# Tuning a nanobody against a DUF1330 protein

The target was a bacterial DUF1330 domain-containing protein, and the site was a mostly helical patch on its surface.

Target sequence: MAVYLIADVKVTDDAWISDYATNVHDIVHNHGGKYLSRSGNITTIEGEELGTTLLALLEFPSAEAVQAFVNDPAYAKYRQARQAGSISRFHIIDDTDAAGTIPYLPKG

Starting nanobody: QVQLVESGGGLVQAGGSLRLSCAASGSSVSKYLIGWYRQAPGKERELVAAIYRDGSTNYADSVKGRFTISRDNAKNTVYLQMNSLKPEDTAVYYCNFMELSSPRNLINAEHYWGKGTPVTVSS

Computed backbone of the complex, before any changes:
């Protein structure tokens, strides 16, 4: 089973970004996670634009691994700096299909 | 409230082994996400190994294949077996119990820490 962390980050102050970008991926990896994307190349093909700076998509082995990552003391200063310098929306979803009709996903 | 006592640290030659123990009292080890962290002089505390409530484990790349975290529910104790030790493993090692009480709010989990047990690996 996998869970996905969807991070929508609208940057309001950029002083934290270099340090965060350089260091946080190793902390993610230490909790079994990996970045699938961390991109500002956002194209809106339907609906309202998100109005954000970047989206990141991360994969973790479980919700517990995500919880361990976001609460890791080594991450705390980076999390606090990001929170102070952005409007961030972080969400997790699992690997299930709500309709139960996709053969390679469990129903959720 | 859980209380944690680490033991098993000391001085060891490179290539040697140590087994760290973290004895818990006041609550069951099975209720927590458990990790071993280390902090070398002048460096930040980093995760070394984690064991999740379902028994699955995860390791920092620098220790994979050399370190093993395990949990003994009957003894209410968590272990870190450290093999093939390197001078770079020199640090104070801390056990950490994280309370995972709310799946809808993953921020601000409570941490319980031991006092740490020093490990020195000489060349």
């Amino acid at each position: 089973m996998a869970v996905y962390l969807i991070a929508d980050v609208k940057v309001t102050d950029d002083a934290w970004i270099s340090d965060y970008a350089t260091n946080v991926h190793d902390i993610v990896h230490n909790h079994g996670g990996k970045y699938l994307s961390r991109s500002g190349n956002i194209t809106t093909i339907e609906g309202e634009e998100l109005g954000t700076t970047l989206l990141a998509l991360l994969e973790f082995p479980s919700a517990e691994a995500v919880q361990a990552f976001v609460n890791d003391p080594a991450y705390a200063k980076y999390r606090q700096a990001r929170q102070a310098g952005s409007i961030s929306r972080f969400h997790i979803i699992d690997d299930t299909d709500a309709a139960g009709t996709i053969p390679y996903l469990p129903k959720g | 409230q859980v209380q944690l006592v680490e033991s098993g640290g000391g001085l060891v030659q490179a290539g040697g082994s140590l087994r760290l123990s973290c004895a818990a009292s006041g609550s069951s080890v099975s209720k927590y996400l458990i990790g071993w962290y280390r902090q070398a002089p002048g460096k930040e505390r980093e995760l070394v190994a984690a064991i999740y409530r379902d028994g699955s484990t995860n390791y920092a790349d620098s220790v994979k294949g050399r370190f093993t975290i395990s949990r003994d529910n009957a003894k209410n104790t968590v272990y870190l077996q450290m093999n093939s030790l390197k001078p770079e493993d020199t640090a104070v090692y801390y056990c950490n119990f994280m309370e995972l009480s709310s799946p809808r709010n993953l921020i601000n989990a409570e941490h319980y820490w031991g006092k740490g047990t020093p490990v020195t690996v000489s060349s």

The site included target His29 to His31 and a stretch beginning at Glu64. Numbering runs sequentially along each chain, without an antibody scheme, and every mutation was in the binder. All structures and binding effects here were computed, and none was measured. Each step built on the current lead, the best design up to that point.

## The CDRs around target Glu64 and Asn71

The first step combined Tyr52Gln and Ala109Ile. In CDR2, Tyr52 lay against target Glu64 and Ala65; in CDR3, Ala109 touched target Asn71 and made a backbone hydrogen bond to it. Relative to the starting design, predicted binding deteriorated sharply. No reliable pose emerged, so the lost ring and the added bulk both remained suspects.

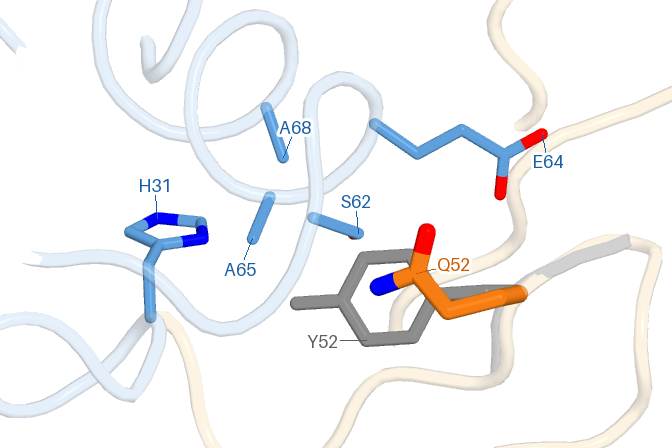
Tyr52Gln laid onto the earlier pose near target Glu64 and Ala65, with the old side chain gray, the new one orange and target residues blue. Dashes in these pictures mark polar contacts in a single prediction; some don't hold up in repeat predictions, and the text doesn't count them.

Next came Arg53Asn and Asp54Lys. Arg53 held target Glu64 through a salt bridge, packing and a backbone hydrogen bond, while Asp54 put a like charge near that glutamate. Predicted affinity was severely compromised. The binder could not be placed confidently, but relieving the repulsion apparently did not compensate for removing the arginine.

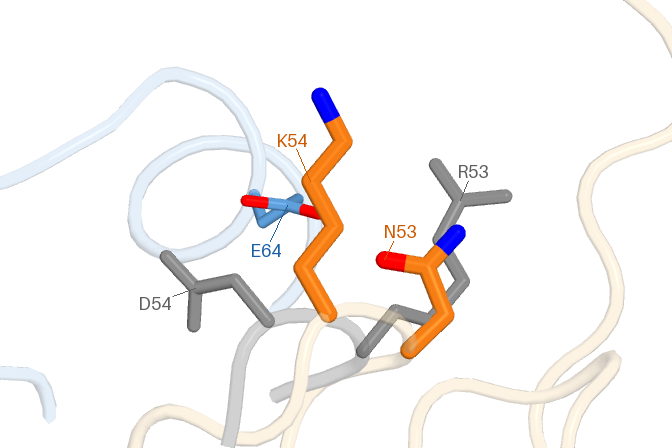
Arg53Asn and Asp54Lys beside target Glu64.

In CDR3, Asn105Gly and Asn108Ser replaced a residue that grazed target Gln67 and one with a backbone hydrogen bond to target Asn71. Introducing them gave looser predicted binding. Gly105 had no stable contact, Ser108 only brushed Asn71, and binder Leu106 lost its Gln67 packing and its backbone bond to Asn71. The loop may have become less well organized.

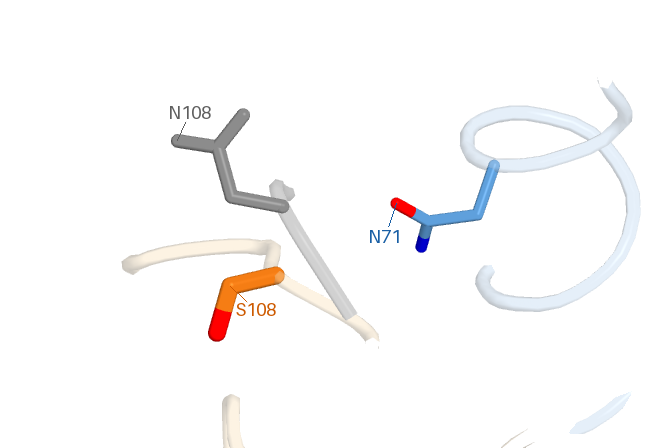
Asn108Ser beside target Asn71.

Leu33Lys was paired with Glu99His. Leu33, in CDR1, rested against target Glu64 and Ala68, whereas Glu99 had no persistent target contact. The modelled result was a large loss of binding, with no dependable pose. Burying a charge at 33 may have been costly, though Glu99 could also have supported CDR3's shape.

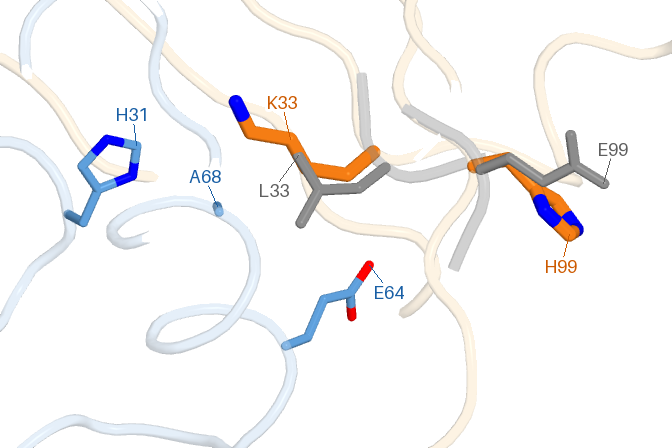
Leu33Lys and Glu99His with target His31, Glu64 and Ala68.

## CDR2 and the surface between target His31 and Glu64

Tyr52Phe and Arg53Asn together altered the ring against target Glu64 and Ala65 and the salt bridge to Glu64. In prediction, the pair fell far below the current lead, still the starting design. Its placement was uncertain. Both variants containing Arg53Asn had now fared badly, which implicated the salt bridge without isolating it.

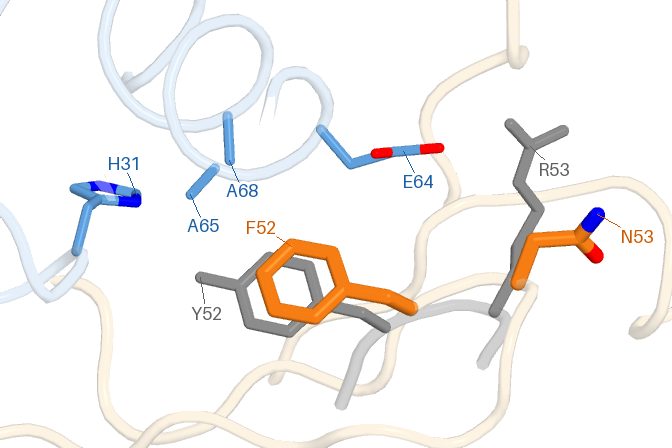
Tyr52Phe and Arg53Asn near target His31, Glu64 and Ala65.

Another step joined Tyr52Phe with Ala109Ile, changing that same ring and the alanine against target Asn71. Engineered into the current lead, they greatly loosened predicted binding and left no trustworthy pose. Arg53 was intact here, so the missing hydroxyl, crowding by isoleucine, or both could have been responsible.

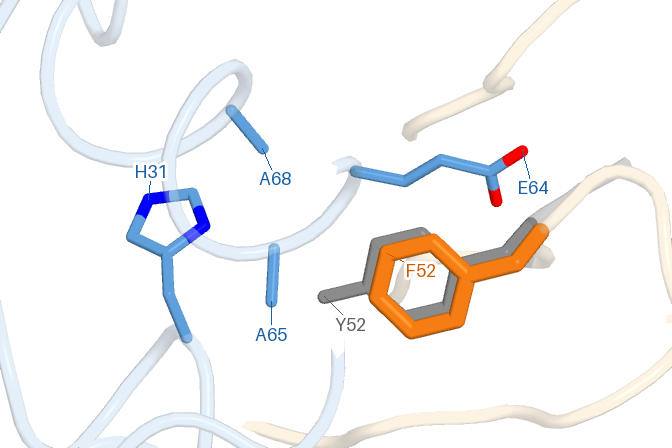
Tyr52Phe among target His31, Glu64, Ala65 and Ala68.

Asn58Tyr and Met98Gln followed. Asn58 touched target His31, and Met98, in CDR3, lay across target Gln67, Ala68 and Asn71. Against the current lead, computed binding deteriorated steeply. With the geometry unresolved, contacts offered no explanation, although one mutation added considerable bulk and the other made a packing residue polar.

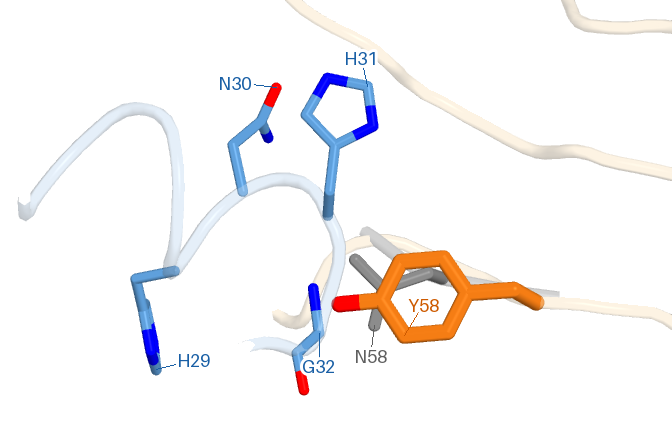
Asn58Tyr near target His29, Asn30, His31 and Gly32.

Tyr52Lys alone replaced the ring beside target Glu64 and Ala65 with a flexible, positive side chain. Expected affinity was badly compromised, and no convincing pose was found. A nearby glutamate was not enough to make lysine suitable, probably because this position depended on the broad packing surface of tyrosine.

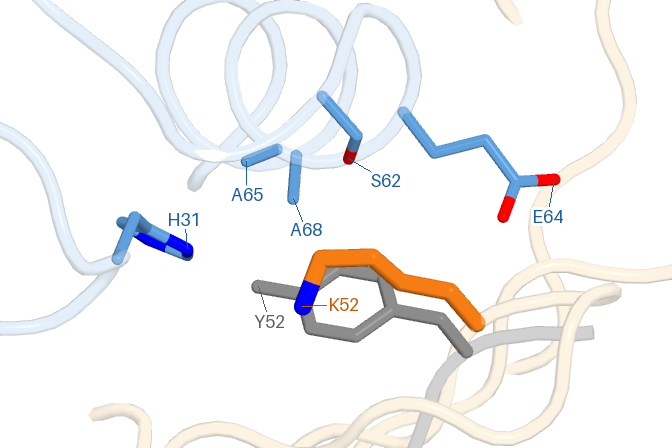
Tyr52Lys near target Ser62, Glu64 and Ala65.

## The target surface from Glu64 to Arg79

Leu33Ile and Ile107Tyr changed the CDR1 contact with target Glu64 and Ala68 and the CDR3 contact with target Val70. With both introduced, predicted binding was tighter, and this became the current lead. Ile33 kept the same partners, while Tyr107 retained Val70 and also reached target Arg79. Binder Tyr37 gained a hydrogen bond to target Asp72, and binder Tyr52 and Asn58 gained bonds to target His31, although some contacts with target Asn71 disappeared. Aromatic rings pack well against arginine, which might explain the gain, but neither mutation was tested alone.

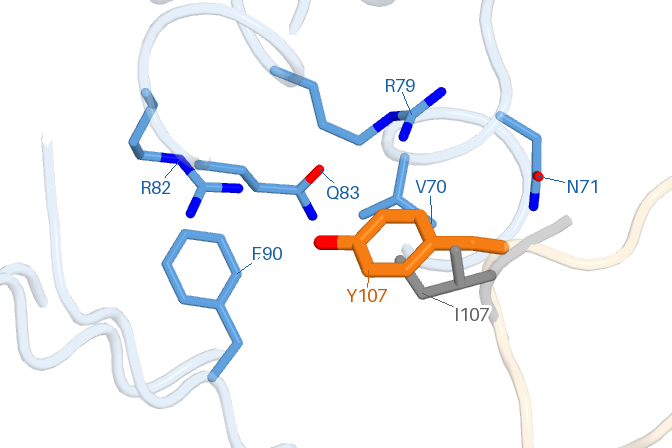
Ile107Tyr with target Val70, Arg79 and their neighbors.

Tyr52Arg came with Pro103Ser. Tyr52 now hydrogen-bonded to target His31 and lay against Glu64, Ala65 and Ala68; Pro103 only skimmed target Gln67. Taking on the pair brought a predicted loss of binding. The binder shifted, with Arg52 touching target Asn30 and forming a salt bridge to target Asp72, while binder Ile33 left Glu64 and met target Pro73. The new charge pair may have drawn the binder out of a better fit.

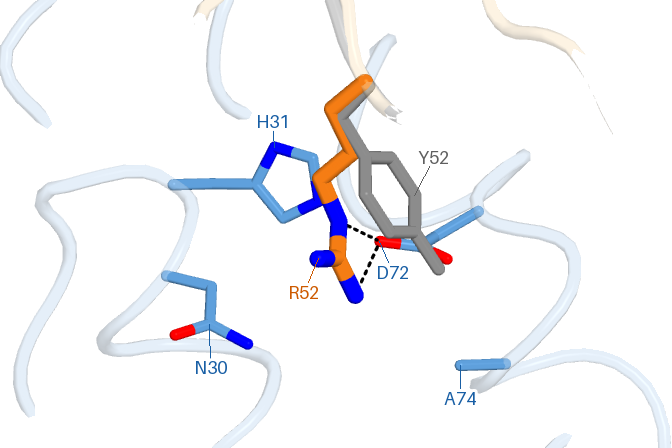
Tyr52Arg near target Asn30 and Asp72, with the old binder laid onto the new pose.

Ile33Arg and Arg53Leu replaced the isoleucine against target Glu64 and Ala68 and the arginine paired with Glu64. This set was predicted to underperform the current lead by a wide margin. Arg33 touched only Ala68, and Leu53 kept the packing and backbone bond to Glu64 but no salt bridge. An arginine in CDR1 seemingly could not stand in for the one in CDR2.

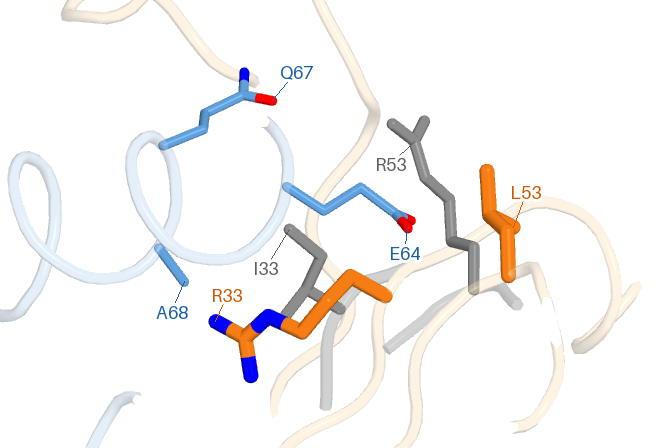
Arg53Leu and Ile33Arg with target Glu64, Gln67 and Ala68.

## The loops along target Gln67

Leu100Val and Leu106Ile changed CDR3 leucines that both touched target Gln67; Leu106 also contacted target Ile92 and made a backbone bond to target Asn71. Built into the current lead, the mutations tightened modelled binding and were carried forward. Val100 only grazed Glu64 and Gln67, while Ile106 traded Ile92 for target Val70. Binder Met98 gained packing with Gln67 and Ser101 a backbone bond to it, although framework Tyr37 lost its contacts with target Asp72 and Pro73. The beta-branched side chains may have seated the loop better along the helix.

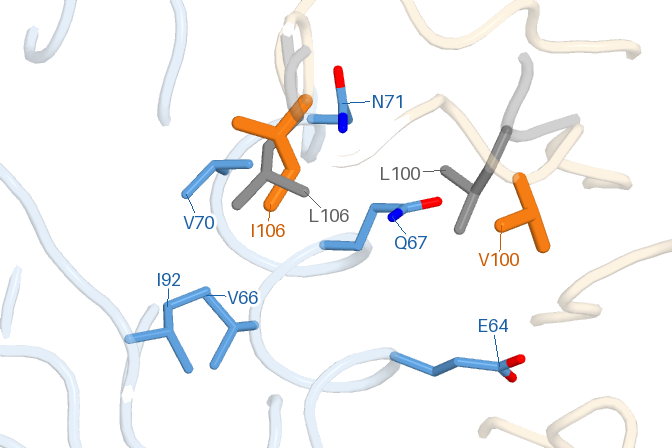
Leu106Ile and Leu100Val near target Gln67, Val70, Asn71 and Ile92.

Ile33Val and Arg53Lys were conservative changes to residues that both contacted target Glu64. Compared with the current lead, predicted binding deteriorated greatly. Both still touched Glu64, and Lys53 kept the backbone bond, but the salt bridge was gone. That suggested arginine's reach and geometry mattered beyond its charge, though the smaller valine may have contributed.

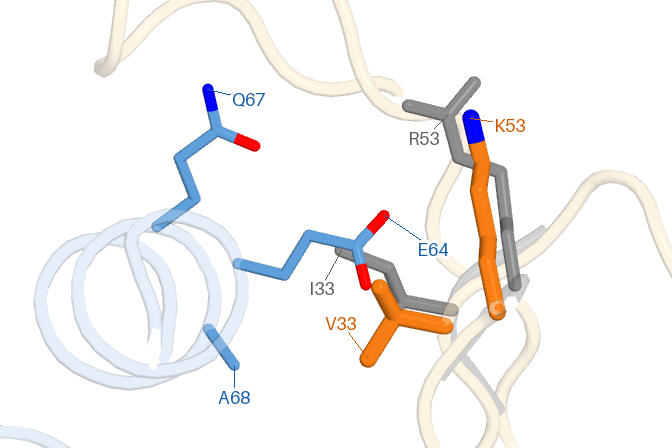
Ile33Val and Arg53Lys with target Glu64, Gln67 and Ala68.

Val100Tyr put a large ring where valine lightly touched target Glu64 and Gln67. Computed affinity was compromised. Tyr100 settled against Gln67 and some framework contacts were gained, but binder Ser101 lost its backbone bond to Gln67 and binder Asn58 its bond to the backbone of target Asn30. The extra bulk probably disturbed the neighboring fit.

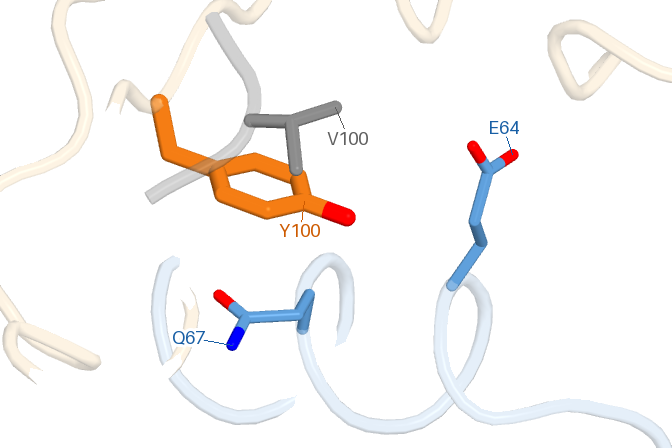
Val100Tyr beside target Glu64 and Gln67.

## CDR3 around target Val70 and Asn71

His111Asp replaced a histidine that leaned on target Asn71 and hydrogen-bonded to its backbone. Introducing it gave tighter predicted binding, making this the current lead. Asp111 had no lasting target contact, but binder Ile33 gained packing with target Gln67, Glu99 a backbone bond to Gln67, and Val100 packing with target Glu64. The benefit therefore looked indirect, perhaps a resettling of CDR3.

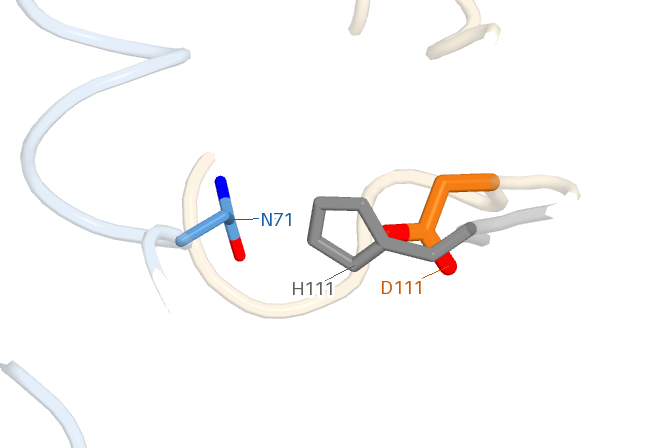
His111Asp with target Asn71.

Tyr52Ser and Tyr107Leu exchanged the ring against target Glu64 and Ala65 and the ring against target Val70 and Arg79. The expected result was a major loss of binding, and the pose could not be established. Reduced aromatic packing was a plausible cause, with each position's share unknown.

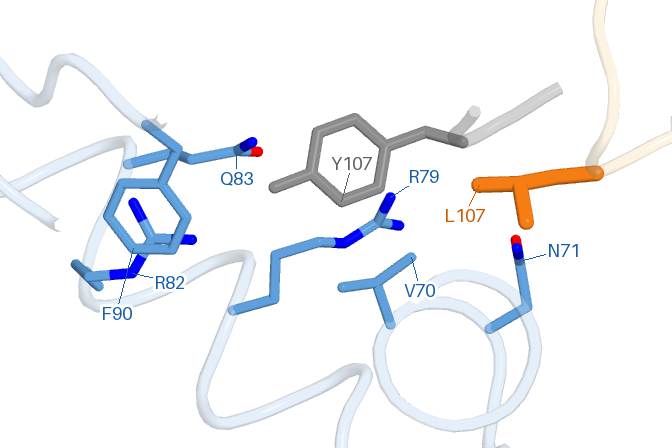
Tyr107Leu laid onto the earlier pose near target Val70 and Arg79.

## What this target wants from a binder

The best design carried Leu33Ile, Leu100Val, Leu106Ile, Ile107Tyr and His111Asp. It was predicted to bind far better than the start, with a confidently modelled interface.

Final sequence: QVQLVESGGGLVQAGGSLRLSCAASGSSVSKYIIGWYRQAPGKERELVAAIYRDGSTNYADSVKGRFTISRDNAKNTVYLQMNSLKPEDTAVYYCNFMEVSSPRNIYNAEDYWGKGTPVTVSS

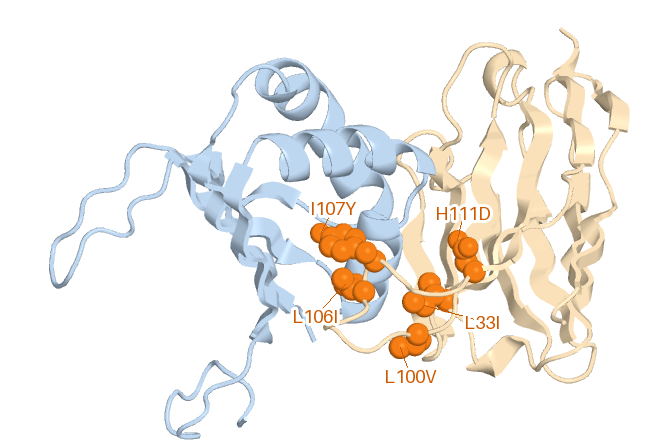
The final complex, with the target pale blue, the binder pale orange and side chains that differ from the start as orange spheres.

The predictions favored a binder that surrounded target Glu64 with arginine at 53 for the salt bridge, tyrosine at 52 and an aliphatic residue at 33. In CDR3 they favored compact valine at 100, isoleucine at 106 and tyrosine at 107 spanning target Val70 and Arg79, together with backbone bonds to target Gln67 and Asn71. Aspartate was preferred to histidine at 111 despite making no steady contact. Binder Met98, Ala109 and Asn58 supplied further packing, while framework Glu44 and Asp61 paired with target Lys77 and His29.

The predictions disfavored lysine at 52 and tyrosine at 100, each tested alone. Every variant replacing Tyr52 or Arg53 fared worse, as did those with a positive charge at 33, isoleucine at 109, or glycine and serine at 105 and 108, though most of that evidence came from paired mutations.